# Reading a binder interface against an AbiEii/AbiGii toxin family protein

The target is a nucleotidyl transferase AbiEii/AbiGii toxin family protein from *Corynebacterium meridianum*.

Target sequence: MNSTSPTELVRRRTQLMANLRNEARRQSVTAENVQHQFAFDMFLSRLFSHGDCPWVLKGGTSLLLRIGSGRRSRDIDLARRTQTDPGRALKELRVLVDDPGPTDPDFHFELKEPVRDNRDPGDSTRGSFKVVLNLGTLPIVSFSVDISTQQHTDAPIENVELNPVLDYEGLPAGTVIRMVPVENVAADKLCACYESHRNEPSTRYHDLIDLVRIVTSQRMNAALLRELIDSEAGARGLTPSPAR

Starting design, a 71-residue minibinder: MNYLDIKIYRDEDGKIVLDVSASSDDSDDVESVEEPLPNVKTPREALDALKEVLSFLEDPDDYIIKYTIEE

Predicted starting complex, target first:
Amino acid sequence: MNSTSPTELVRRRTQLMANLRNEARRQSVTAENVQHQFAFDMFLSRLFSHGDCPWVLKGGTSLLLRIGSGRRSRDIDLARRTQTDPGRALKELRVLVDDPGPTDPDFHFELKEPVRDNRDPGDSTRGSFKVVLNLGTLPIVSFSVDISTQQHTDAPIENVELNPVLDYEGLPAGTVIRMVPVENVAADKLCACYESHRNEPSTRYHDLIDLVRIVTSQRMNAALLRELIDSEAGARGLTPSPAR
Amino acid sequence: MNYLDIKIYRDEDGKIVLDVSASSDDSDDVESVEEPLPNVKTPREALDALKEVLSFLEDPDDYIIKYTIEE
Repeated sequence: MNSTSPTELVRRRTQLMANLRNEARRQSVTAENVQHQFAFDMFLSRLFSHGDCPWVLKGGTSLLLRIGSGRRSRDIDLARRTQTDPGRALKELRVLVDDPGPTDPDFHFELKEPVRDNRDPGDSTRGSFKVVLNLGTLPIVSFSVDISTQQHTDAPIENVELNPVLDYEGLPAGTVIRMVPVENVAADKLCACYESHRNEPSTRYHDLIDLVRIVTSQRMNAALLRELIDSEAGARGLTPSPAR
Repeated sequence: MNYLDIKIYRDEDGKIVLDVSASSDDSDDVESVEEPLPNVKTPREALDALKEVLSFLEDPDDYIIKYTIEE
């Protein structure tokens, strides 16, 4: 098994970081933002290269893939279609992303043990892991992966093709990412805005802007959206607003 | 009392930007979120979309909303 020399890896990292800075300038975002986008593209490409992957993408990164550049995200949110626990999830994810599939094998993900408080025994299915993307042993960027068990398993799963932020020879376009439908993202954010009005106002404004981004850029099925709003409100114990 | 300060403007590249700042009488904190809307061509489109989203939310009387729209 041949490996790239340390000198070549340093050269490649320098070139990659320069390309990411140029792309950040083109998008009018920070270099860190584009570094996260690149890392997410690599991570998701490996994860969803497995035809039997039990995970689906949700949350802000799913929206980023649909809409494109501009929105900063530091997290990948994954839901497992069947129940798991953080220890099993960590081991499973390590195996899935250690296999480079169609991606450049010199990139390595380091998934760190969760730093969490086990004093909440009522939610043993949730976890958060810090992840570092390396080229060889040279770090590129770190991010978080949040995991949970999929709620609302009746909702249809959407297939969205990956369109990488950077045209990079070891990161092919076209990997099919399985994610929650955009109507589910919208319903979740509408319910969160309503719930935050009563509890924690600071998170509602991100959700409000995300809803505007969805409405201005995405087509939604009105019947499905209404169904998912009602389902999400019911799961949260809310009285949903009348549909109009 | 809760306050929303909503600004819609064009950036240096001509992109429409939505800026939402939130504050209240009970806190010194101001939360601010600013995002470009690349699929929007006019400030009017952004405003119309925002008002549509706000129409799904409960009880606008809990907020004083200020709009600053730059053409």

Every structure, contact and effect described here is a model's prediction: likely, but not tested in the laboratory.

## A22L/V33A/A49L

Q: True or false: the A22L/V33A/A49L variant would outperform the parent, here the starting design, in binding the target.

A: False; it is predicted to do far worse. In the parent, A22 and V33 on neighboring strands both touch the target's Y205, V33 also reaches H206 and I209, and helix residue A49 only grazes V212, V215 and T216. The model finds no trustworthy placement for the variant, so its contacts can't be compared. Two of the replacements add bulk in close quarters, which may be part of the problem.

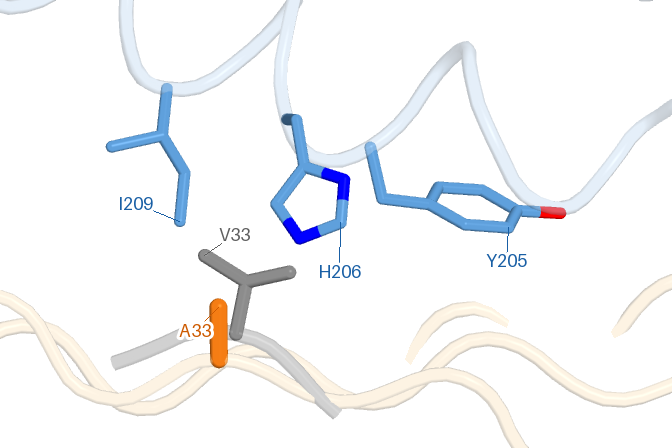
V33A, with the old side chain gray, the new one orange and target residues Y205, H206 and I209 blue, the variant laid onto the earlier design's pose. Throughout, dashed lines are the polar contacts of just the one model drawn; the text goes by what most predictions agree on, which may be fewer bonds.

## V33A/N39H/Y63M

Q: Does V33A/N39H/Y63M reduce the binder's affinity for the target?

A: No, the predicted affinity stays about the same, and the parent is kept. On strand 3, A33 keeps H206 but loses Y205 and I209, as a smaller side chain might. In the loop after it, H39 still rests on S217, as N39 did. Y63 gives up a hydrogen bond to the target's R204, while M63 touches H197 instead. The losses and gains may roughly cancel.

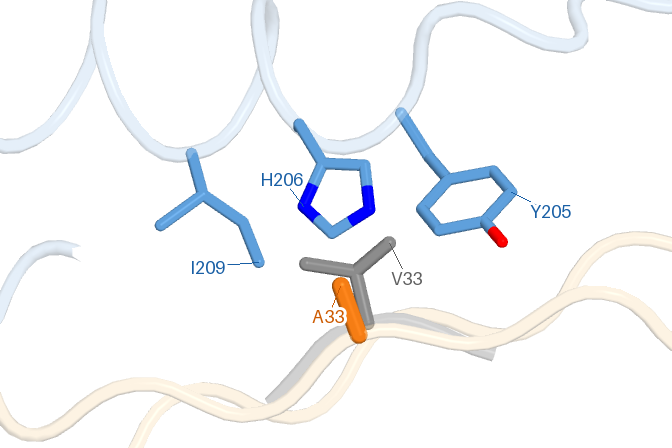
V33A beside target residues Y205, H206 and I209.

## E12K/V33A/P36I

Q: Does E12K/V33A/P36I leave binding intact?

A: Yes, and it is predicted to improve it, so this variant becomes the parent. Neither loop residue 12 nor strand residue 36 has a steady target contact before or after. A33 keeps Y205 but loses H206 and I209. Elsewhere, the binder's E31 gains a hydrogen bond to Y205, while V20 lets go of that residue. These contacts don't clearly explain the gain, and V33A alone can't be credited, since it also appears in the variants above.

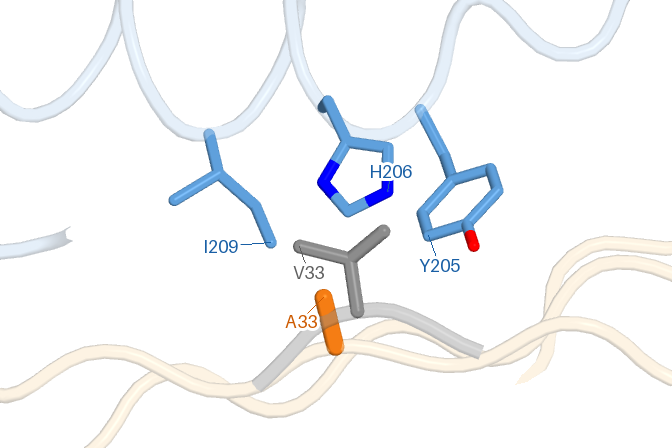
V33A beside target residues Y205, H206 and I209, in the variant that also carries E12K and P36I.

## L18V/V20L/E34R

Q: True or false: the L18V/V20L/E34R variant would outperform the parent.

A: False; it is predicted to bind worse, and the parent stays. On strand 2, L18 lies against I209 and V212, but the shorter V18 only grazes I209. L20 covers I209 just as V20 did. On strand 3, E34 grazes I209 and R34 has no steady contact. E35 gains a salt bridge with the target's R213 but loses its hydrogen bond to the backbone of R71. The thinner greasy contact at position 18 may contribute.

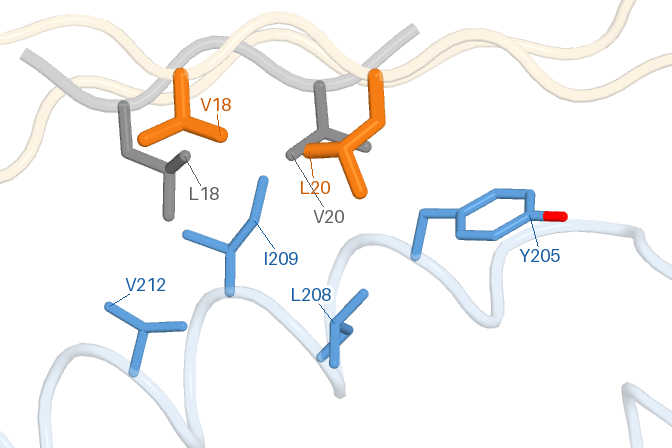
L18V and V20L beside target residues Y205, L208, I209 and V212.

## S24E/E31K/N39Y

Q: Does S24E/E31K/N39Y reduce the binder's affinity for the target?

A: No, it is predicted to leave it about as it is, and the parent stays. E24 merely grazes P201, where S24 touched nothing steadily. K31 loses E31's hydrogen bond to Y205 but still rests on that residue and adds S202. Y39 keeps S217 and gains a hydrogen bond to the backbone of I67. Here too, new contacts may simply offset the lost one.

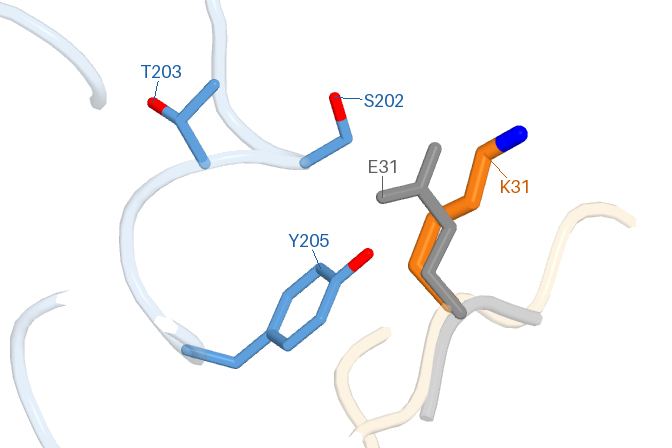
E31K beside target residues S202, T203 and Y205.

## Y3H/E35D/N39H

Q: Does Y3H/E35D/N39H leave binding intact?

A: Yes, and it is predicted to improve it; this variant is the new parent. Residue 3 has no steady target contact either way. On strand 3, D35 keeps E35's contacts with G70 and R71 and its hydrogen bond to the backbone of R71. It gives up I209 and gains a salt bridge with R213, though it also sits near the like-charged D210. H39 keeps S217 and adds I67. The new charge pairing may help, but the replacements were not separated.

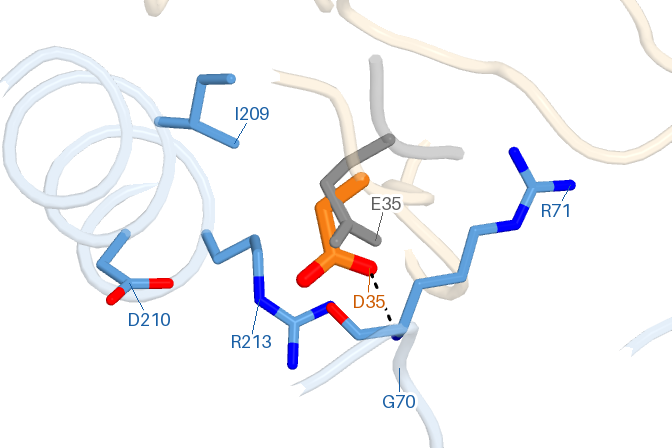
E35D beside target residues G70, R71, I209, D210 and R213.

## D13Q/E31N/A33G

Q: True or false: the D13Q/E31N/A33G variant would outperform the parent.

A: True, it is predicted to outperform it, and it takes over as parent. In the loop near the target's S28, Q13 keeps D13's hydrogen bond and adds side-chain contact, while nearby D11 gains a hydrogen bond to S28 as well. N31 holds Y205 but drops T203. G33, with no side chain to speak of, only grazes Y205, H206 and I209. The firmer hold on S28 may outweigh what strand 3 gives up.

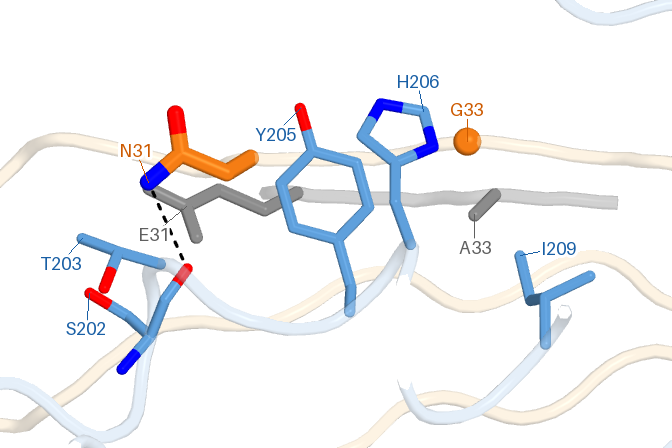
E31N and A33G beside target residues S202, T203, Y205, H206 and I209.

## K15N/V20L/I36V

Q: Does K15N/V20L/I36V reduce the binder's affinity for the target?

A: Yes, the predicted drop is large, and the parent stays. K15 grazes R26, Q27 and S28, while N15 has no steady contact. L20 touches the same Y205, L208 and I209 as V20. I36 covers G70 and R71 and makes a backbone hydrogen bond to R213, but the smaller V36 only grazes R213. D11 and Q13 also lose their hydrogen bonds to S28, and D11 its salt bridge with R71. Less bulk at position 36 may be one cause.

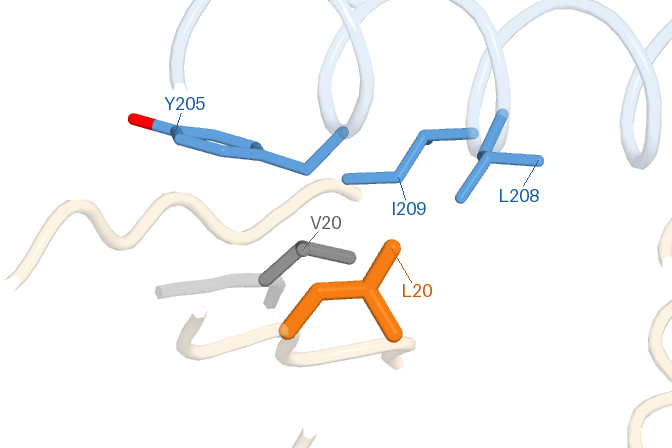
V20L beside target residues Y205, L208 and I209.

## D35R/A49G/D62Y

Q: Does D35R/A49G/D62Y leave binding intact?

A: No, it is predicted to impair binding badly, so the parent stays. D35 forms salt bridges with R74 and R213 and a hydrogen bond to the backbone of R71. R35 loses all of these and sits near like-charged R71, gaining only H206 and I209. G49 grazes the same helix residues as A49, and Y62 keeps contact with H197 but not D62's hydrogen bond. Putting positive charge among arginines is a likely reason.

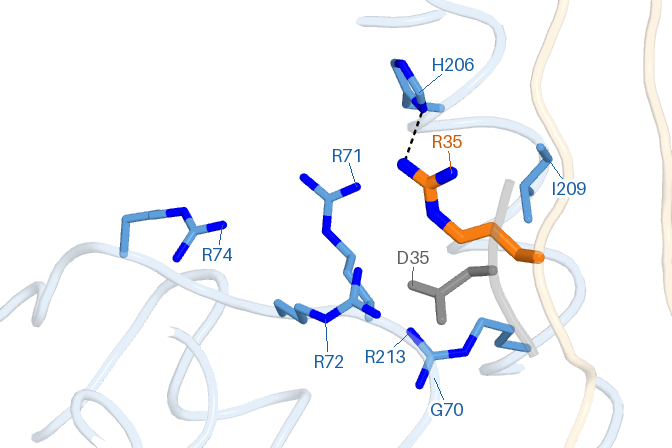
D35R beside target residues G70, R71, R72, R74, H206, I209 and R213.

## N31E/D35E/H39G

Q: True or false: the N31E/D35E/H39G variant would outperform the parent.

A: False; it is predicted to fall far behind, and the parent stays. E31 keeps Y205 and adds S202. E35 still touches G70, R71 and R213 and holds the backbone of R71, but it loses the salt bridges with R74 and R213. G39 gives up I67 and S217 and only grazes T216. The charge is unchanged at position 35, so the longer side chain may fit the arginines less well.

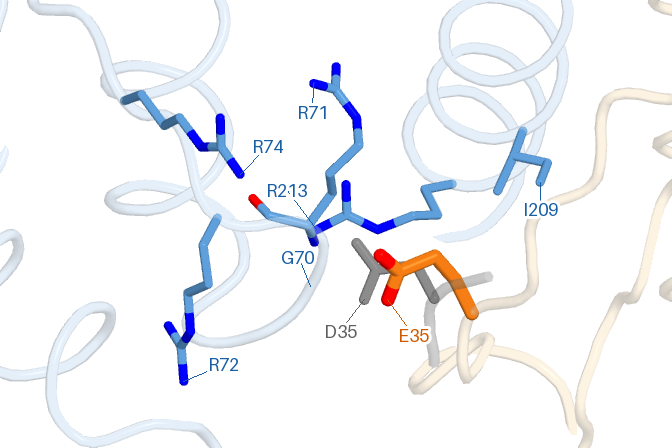
D35E beside target residues G70, R71, R72, R74, I209 and R213, in the variant that also carries N31E and H39G.

## I36Y/D59Q/Y63W

Q: Does I36Y/D59Q/Y63W reduce the binder's affinity for the target?

A: Yes, it is predicted to, and the parent stays. Y36 keeps R71 and the backbone hydrogen bond to R213, and it trades G70 for contact and a hydrogen bond at S28. That may crowd its neighbors, since D11 loses its own hydrogen bond to S28 and Q13 its side-chain contact there. Q59 no longer touches H197, and W63 keeps contact with H197 but loses Y63's hydrogen bond.

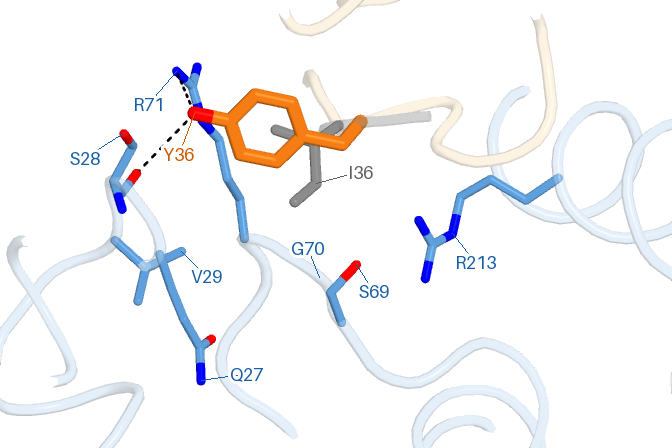
I36Y beside target residues Q27, S28, V29, S69, G70, R71 and R213.

## S23N/D35E/V40L

Q: Does S23N/D35E/V40L leave binding intact?

A: No, the model expects a large loss, and the parent stays. Residue 23 has no steady contact either way, and L40 rests on T216 just as V40 did. E35 keeps the salt bridge with R213 and the hydrogen bond to the backbone of R71, but loses the salt bridge with R74. D11 also loses its links to S28 and R71. The weaker charge pairing is the clearest change, though not an isolated one.

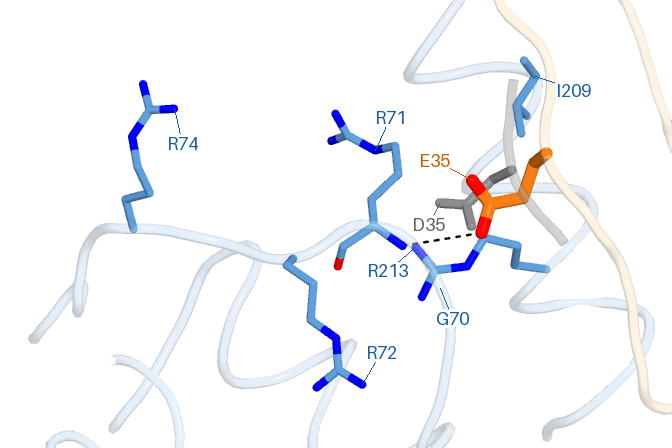
D35E beside target residues G70, R71, R72, R74, I209 and R213, in the variant that also carries S23N and V40L.

## Q13L/N31E/D35E

Q: True or false: the Q13L/N31E/D35E variant would outperform the parent.

A: False; it is predicted to do far worse, and the parent stays. L13 only grazes S28, where Q13 makes a hydrogen bond; a greasy side chain can't replace that. E31 keeps Y205 and adds S202. E35 now pairs with R71 rather than with R74 and R213, while D11 and E34 both lose their salt bridges with R71.

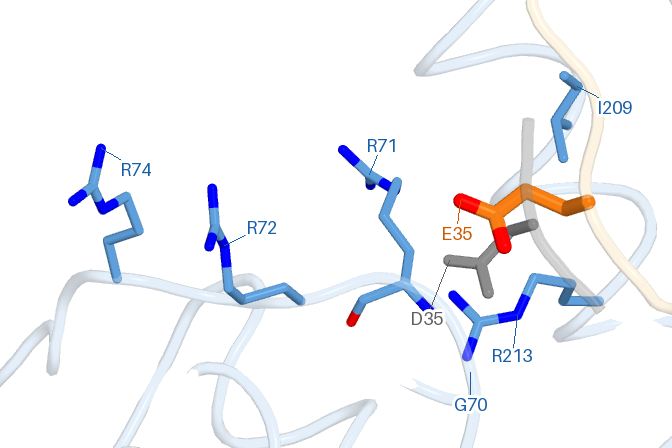
D35E beside target residues G70, R71, R72, R74, I209 and R213, in the variant that also carries Q13L and N31E.

## E34D/P38D/E58H

Q: Does E34D/P38D/E58H reduce the binder's affinity for the target?

A: Yes, it is predicted to, and the parent stays. E34 forms a salt bridge with R71, but the shorter D34 only grazes Y205 and I209, perhaps because it can't reach. D38 swaps P38's contact with I67 for a hydrogen bond to S69, and H58 swaps S241 for Y194. D11 and Q13 again lose their hydrogen bonds to S28.

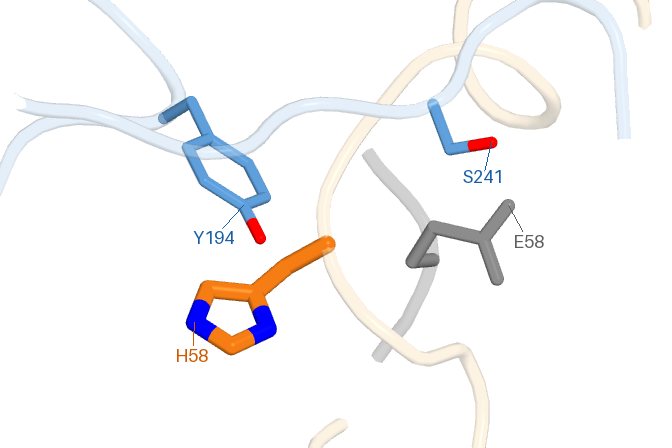
E58H beside target residues Y194 and S241.

## L4N/E34N/L57Y

Q: Does L4N/E34N/L57Y leave binding intact?

A: No, it is predicted to impair binding severely, and the parent stays. L4 grazes L208, while polar N4 has no steady contact. N34 carries no charge, so E34's salt bridge with R71 is gone. On the helix, Y57 keeps C193 and adds Y194, which evidently doesn't make up for the rest.

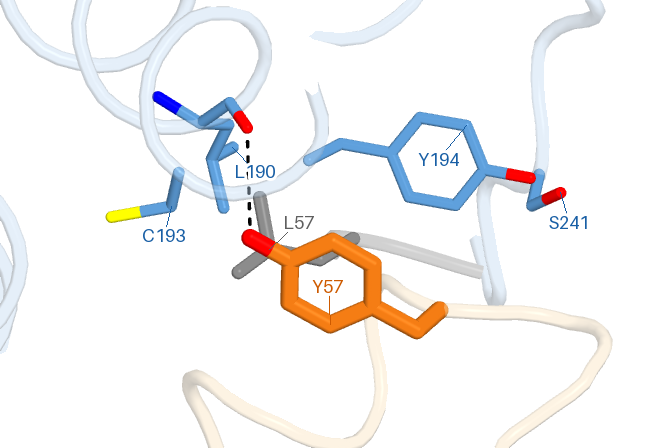
L57Y beside target residues L190, C193, Y194 and S241, with the old binder laid onto the new pose.

## The best design

The best design is the D13Q/E31N/A33G variant, which also carries the replacements from the two earlier parents. It is predicted to bind far better than the starting design.

Final design: MNHLDIKIYRDKQGKIVLDVSASSDDSDDVNSGEDILPHVKTPREALDALKEVLSFLEDPDDYIIKYTIEE

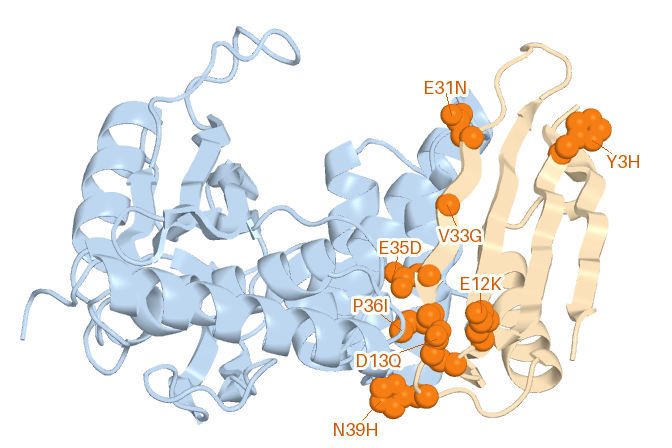
The whole final complex, with the target pale blue, the binder pale orange and the side chains that differ from the start shown as orange spheres.

## What this target wants from a binder

The predictions favor acidic side chains facing the target's arginines: D11 and E34 toward R71, and D35 toward R74 and R213. Length seems to matter. Aspartate is favored at 35, where every variant returning to glutamate falls far behind, while glutamate is favored at 34. Arginine at 35 looks best avoided. None of these replacements was tried alone, so the lessons remain tentative.

Near S28, a polar residue that can hydrogen bond suits position 13, and leucine does not appear to. At 36, isoleucine is favored over the smaller valine and the larger tyrosine. At 39, histidine is a reasonable choice, while glycine gives up contact.

The greasy face of L18, L50, V53 and L54 covers I209, L208, L211 and V212, and the one attempt to trim it, at L18, came in a weaker variant. Strand 3 needs little bulk at 33, where alanine and then glycine appear in improved designs. At the far end, D62 and Y63 both hydrogen bond to H197, and variants that lose either bond are predicted to be weaker.